Researcher: The target is a DUF2513 domain-containing protein from Pseudoruminococcus massiliensis, and the binder is a nanobody.

Target: MKLNYDCVRDVLLKLEEILTCEYSDGTISIESINIDNLYQALSDDYSVEDIFYSAYNLEQAGFLDANFLFGDGRIVDGVIFNITYSGHQFLQQIRPKTVWDKSKSVFKNIGTISVDIIKSVTSTILTDTINHYIHLPDSSNST

Starting design: QVQLVESGGGLVQPGRSLRLSCAASGYISSNSSRAWYRQAPGKQRELVASISGGGILYYADSVKGRFTISRDNGKNTVYLQMNSLKPEDTAVYYCNVNLSDYWGQGTQVTVSS

Here is the predicted structure of the unmutated complex.
Amino acid sequence: MKLNYDCVRDVLLKLEEILTCEYSDGTISIESINIDNLYQALSDDYSVEDIFYSAYNLEQAGFLDANFLFGDGRIVDGVIFNITYSGHQFLQQIRPKTVWDKSKSVFKNIGTISVDIIKSVTSTILTDTINHYIHLPDSSNST
Amino acid sequence: QVQLVESGGGLVQPGRSLRLSCAASGYISSNSSRAWYRQAPGKQRELVASISGGGILYYADSVKGRFTISRDNGKNTVYLQMNSLKPEDTAVYYCNVNLSDYWGQGTQVTVSS
Repeated sequence: MKLNYDCVRDVLLKLEEILTCEYSDGTISIESINIDNLYQALSDDYSVEDIFYSAYNLEQAGFLDANFLFGDGRIVDGVIFNITYSGHQFLQQIRPKTVWDKSKSVFKNIGTISVDIIKSVTSTILTDTINHYIHLPDSSNST
Repeated sequence: QVQLVESGGGLVQPGRSLRLSCAASGYISSNSSRAWYRQAPGKQRELVASISGGGILYYADSVKGRFTISRDNGKNTVYLQMNSLKPEDTAVYYCNVNLSDYWGQGTQVTVSS
């Protein structure tokens, strides 16, 4: 199963949109999202396999706080509780369209894509973009 | 905070039926997942049956055709109908809501001649 990098980004953007906070009784809580609801929100654009695999890989990468239920070697249920702190950092990194479009040019040339590769490529492109506007040296670029 | 109370367990002869209930207190979304697990002595807790927020059913092979999971959202209750019980079904049964860390005390089911 190949990871669909556009689906990964759109899963995070959609989750940011639909995860809601409730304030009640002096307590802040986030109502969780069932993976079926995530599918319904994205099914016009992506297959069920791409959506579930993207969400699962985001959780494995530590970007979602979620639980998945496996039966017969496939995802049969899932609940997403929140986007983690690291997940929000990653989302802000991949959100800008110019960063994303440049990153996709790299992804098409690499062939095999993981969440770690998406993070690494988009981080580099974002850093280059920031350095262009504020003229800071990129000390991490030595390797 | 959600509290879960399982009930309906007992001692029954092989081939008989039991119906387990799980009542939840507190807020639970109507789209919350429901599951039943069981744990036999010296064994790990295992998934028995689930119903997703969207109504998708799953049954472990060992119970398929004999057990039926259902829910009543109006009463915040999930059920497990257990037919044709076997000694191998002997365990403490636990319900779970929303694939979370919320666990009840469980209810003992013992199938013995």

How does it sit?

Modeller: Every structure and binding outcome here is a prediction, with no experiment behind it. Numbering runs sequentially along each chain. In CDR1, Y27 hydrogen-bonds to target E31, and S33 to target N34 and D77. In CDR2, S52 and the G54 backbone bond to target D36. CDR3 places N98 and L99 against target strands carrying N67, L69, D77 and V79, while framework L47 also meets target L69.

Researcher: What about S to D at position 52 with G to V at 53?

Modeller: Predicted binding is far weaker. These CDR2 residues lie by target D36 and D77, so charge repulsion or crowding could be responsible, but the variant has no reliable placement to inspect.

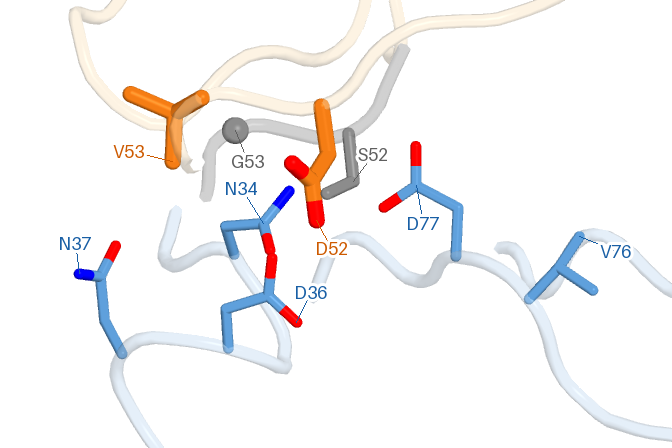
S to D at 52 and G to V at 53, overlaid on the parent's pose near target N34, D36 and D77, with old side chains gray, new ones orange and target residues blue. Only one of the repeated predictions is pictured each time, with dashes for its possible hydrogen bonds; the text follows the consensus of the predictions, so the two can differ.

Researcher: Y to K at position 58, with L to I at 99?

Modeller: That is a large predicted loss. In the parent, Y58 rests against target G71 and V76, and L99 against L69 and its neighbours. The variant's pose is uncertain, and neither substitution can be singled out.

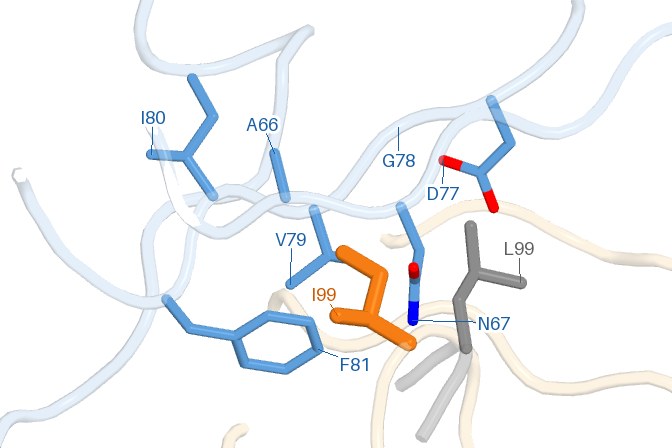
L to I at 99, overlaid on the parent's pose near target N67, D77 and V79.

Researcher: And L to F at position 99 alone?

Modeller: It is predicted to bind much more tightly and becomes the parent. The ring lies on target L69 and D77, a face that may suit a flat side chain. Binder N98 takes over the backbone bond to target N67 and reaches F81, while binder N31 bonds to the target S32 backbone. These seem to outweigh the lost bonds from binder G54 to target D36 and binder N98 to target S32.

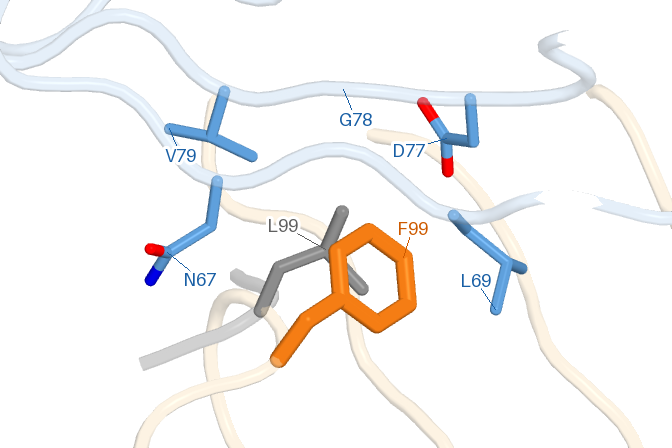
L to F at 99, beside target N67, L69 and D77.

Researcher: Next door, N to L at position 98?

Modeller: It scores far below the parent. N98 sits against target V79 and F81, but L98 moves to L69 and D77 as the pose shifts. The backbone bond to target N67 goes, as do CDR1 bonds to target E31 and S32. New contacts with target D36 and D72 apparently cannot compensate.

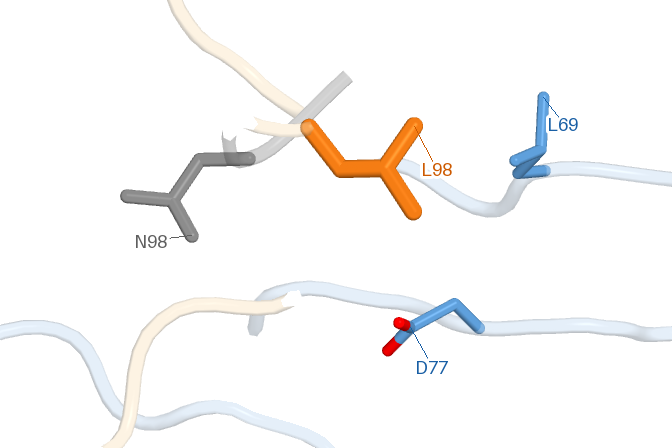
N to L at 98, with the parent overlaid on the new pose, near target L69 and D77.

Researcher: Something smaller and polar, N to T at position 98?

Modeller: The predicted effect is strongly negative. The pose shifts again, the same bonds disappear, and T98 only grazes target L69 and D77. Polarity alone seems insufficient, so the shape of N probably matters.

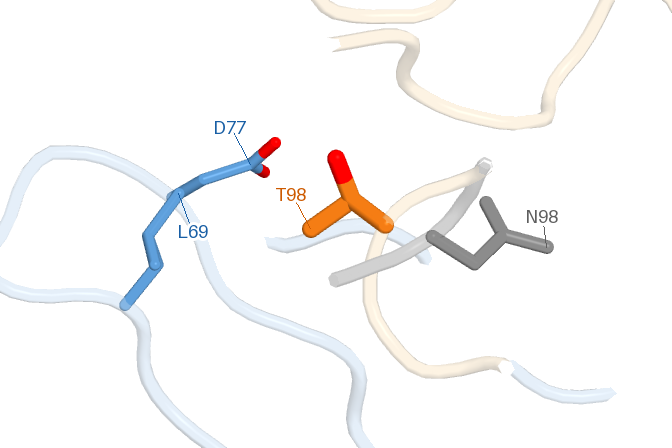
N to T at 98, with the parent overlaid on the new pose, near target L69 and D77.

Researcher: N to H at position 31, plus S to T at 52?

Modeller: The pair is predicted to bind far more weakly. Both substitutions enlarge residues that form hydrogen bonds, to target S32 and D36 respectively. With no dependable pose, the cause stays open.

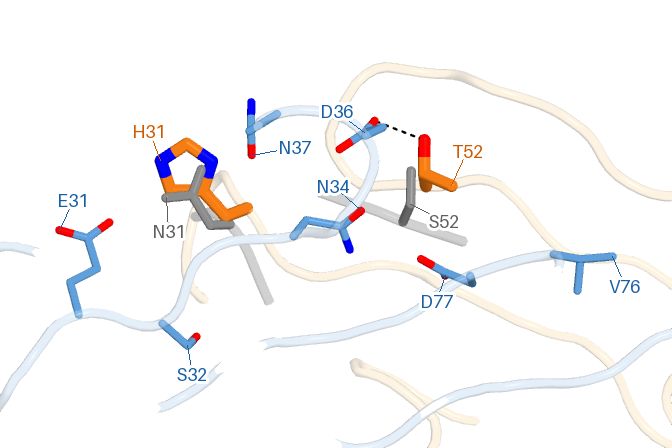
N to H at 31 and S to T at 52, near target S32, D36 and D77.

Researcher: F to Y at position 99?

Modeller: That gives a predicted gain and is carried forward. The ring stays on target L69 and D77 and adds a hydrogen bond to D77. The hydroxyl is the likely reason, since it suits a carboxylate beside a hydrophobic patch.

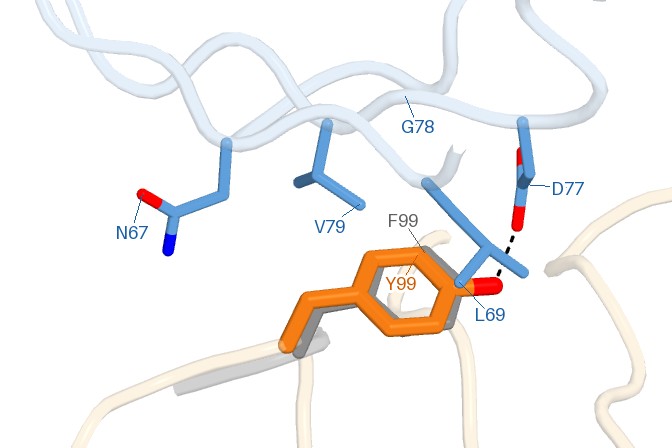
F to Y at 99, beside target L69 and D77.

Researcher: Then Y to R at position 99?

Modeller: Predicted binding is much weaker. R could in principle pair with target D77, but the binder finds no convincing placement. I infer that charge cannot replace the ring lying on target L69.

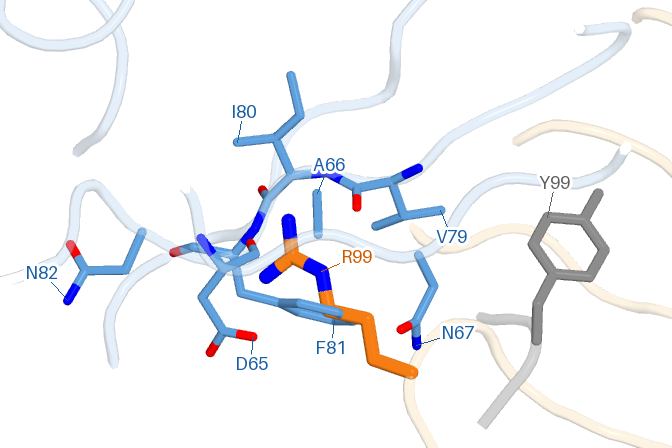
Y to R at 99, overlaid on the parent's pose near target N67, V79 and F81.

Researcher: G to L at position 54, together with N to D at 98?

Modeller: This variant scores above the parent and replaces it. G54 has no lasting contact, whereas L54 leans on target D36 and N37 in a helix. D98, shaped much like N, keeps the backbone bond to target N67 and the contacts with V79 and F81. The added packing may help, but neither substitution is tested alone.

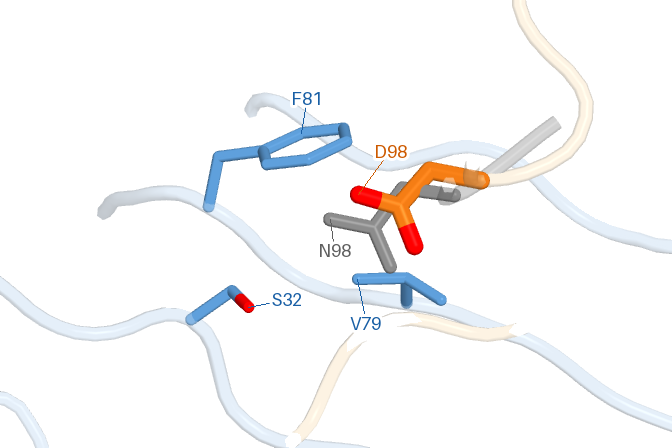
N to D at 98, near target S32, V79 and F81.

Researcher: I to R at position 56, in CDR2?

Modeller: Predicted binding is about the same, so the parent stays. I56 simply rests on target D36, while R56 forms salt bridges with D36 and D77 and bonds to the V76 backbone. Binder S52 also bonds to target D36. The cost of stripping water from those charges may cancel the benefit.

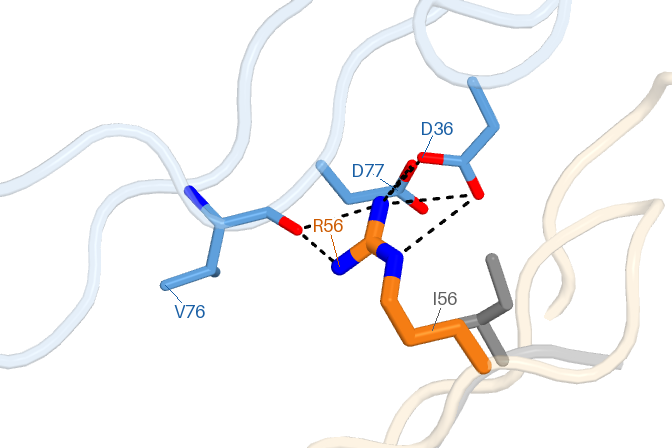
I to R at 56, beside target D36, V76 and D77.

Researcher: N to S at position 31, with G to T at 53?

Modeller: The result is a large predicted loss, which the contacts do little to explain. Binder S31 keeps the bond to the target S32 backbone, and T53 merely loses a faint contact with target N34. CDR2 might need glycine's flexibility, but that is untested on its own.

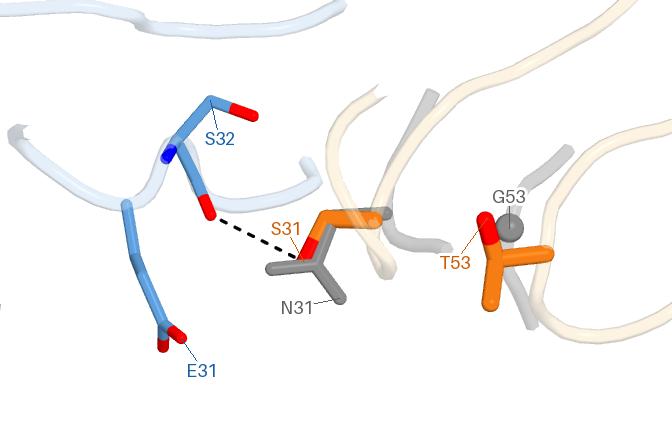
N to S at 31 and G to T at 53, with target E31 and S32 drawn.

Researcher: S to R at position 52?

Modeller: It scores well below the parent. Here S52 only brushes target N34 and D77, while R52 forms salt bridges with D36 and D77. However, binder L47, I56 and Y58 lose their packing against target L69, D36 and V76 respectively. The long side chain seems to disrupt the surrounding fit.

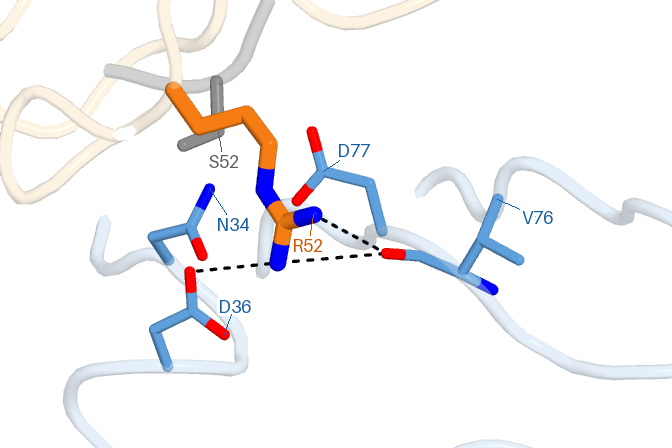
S to R at 52, beside target N34, D36, V76 and D77.

Researcher: S to Q at position 29, with S to W at 50?

Modeller: The predicted effect is sharply negative, and the pose is unresolved. In the parent, binder S29 bonds to target E31, and S50 in CDR2 lies just within reach of target L69. Either larger side chain might not fit.

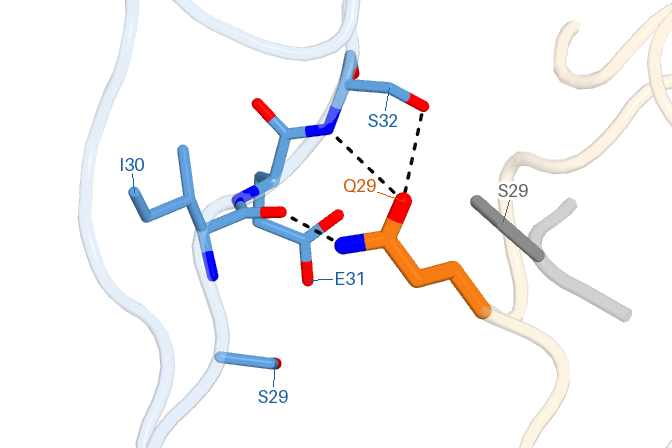
S to Q at 29, near target I30, E31 and S32.

Researcher: D to L at position 98, with Y to F at 99?

Modeller: This variant is predicted to bind much more weakly. L98 leaves target N67, V79 and F81 for L69 and D77. F99 touches more of the strands but loses the hydrogen bond to target D77, and binder Y27 loses its bond to target E31. Both substitutions go against earlier single-substitution results, so both may contribute.

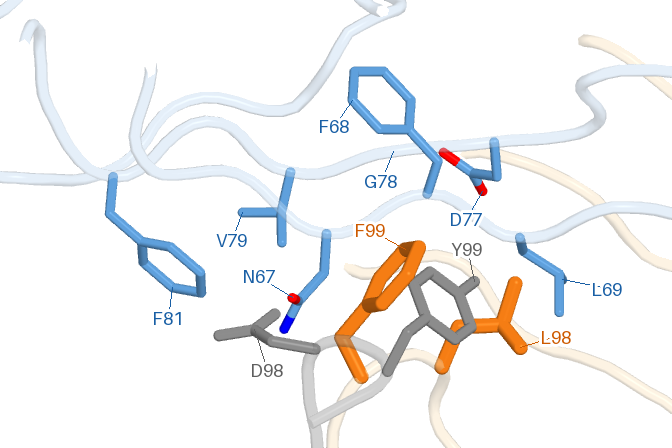
D to L at 98 and Y to F at 99, near target N67, L69, D77 and V79.

Researcher: Y to N at position 27?

Modeller: Predicted binding is essentially unchanged, and the parent is kept. The hydrogen bond to target E31 vanishes with nothing replacing it. It seems dispensable, perhaps because binder S29 also bonds to that residue.

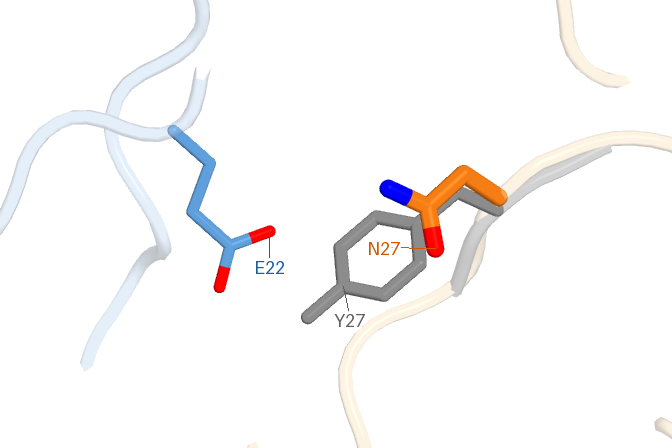
Y to N at 27, with the parent overlaid on the new pose and target E22 drawn.

Researcher: Which design comes out best overall?

Modeller: The one with G to L at 54, N to D at 98 and L to Y at 99. It is predicted to bind far more tightly than the start, with a confidently modelled interface.

Final design: QVQLVESGGGLVQPGRSLRLSCAASGYISSNSSRAWYRQAPGKQRELVASISGLGILYYADSVKGRFTISRDNGKNTVYLQMNSLKPEDTAVYYCNVDYSDYWGQGTQVTVSS

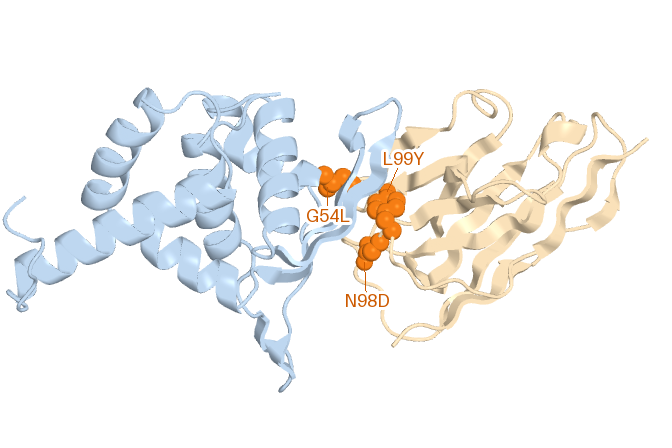
The whole final complex, with the target pale blue, the binder pale orange and side chains that differ from the start as orange spheres.

Researcher: So what does this target want from a binder?

Modeller: The predictions favor an aromatic ring at binder position 99, best as Y, covering target L69 and bonding to D77. At 98 they favor N or D, against target V79 and F81 with a backbone bond to N67. The best design also sets L54 and I56 against target D36, keeps L47 and Y58 against target L69 and V76, and bonds to target E31, S32 and N34 through small polar CDR1 residues.

They disfavor L or T at 98 and R at 52 or 99. Keeping S52 and G53 looks safest, although the evidence there comes mostly from paired substitutions. Target D36 and D77 are acidic, yet salt bridges to them bring no predicted gain, and a close fit appears to matter more.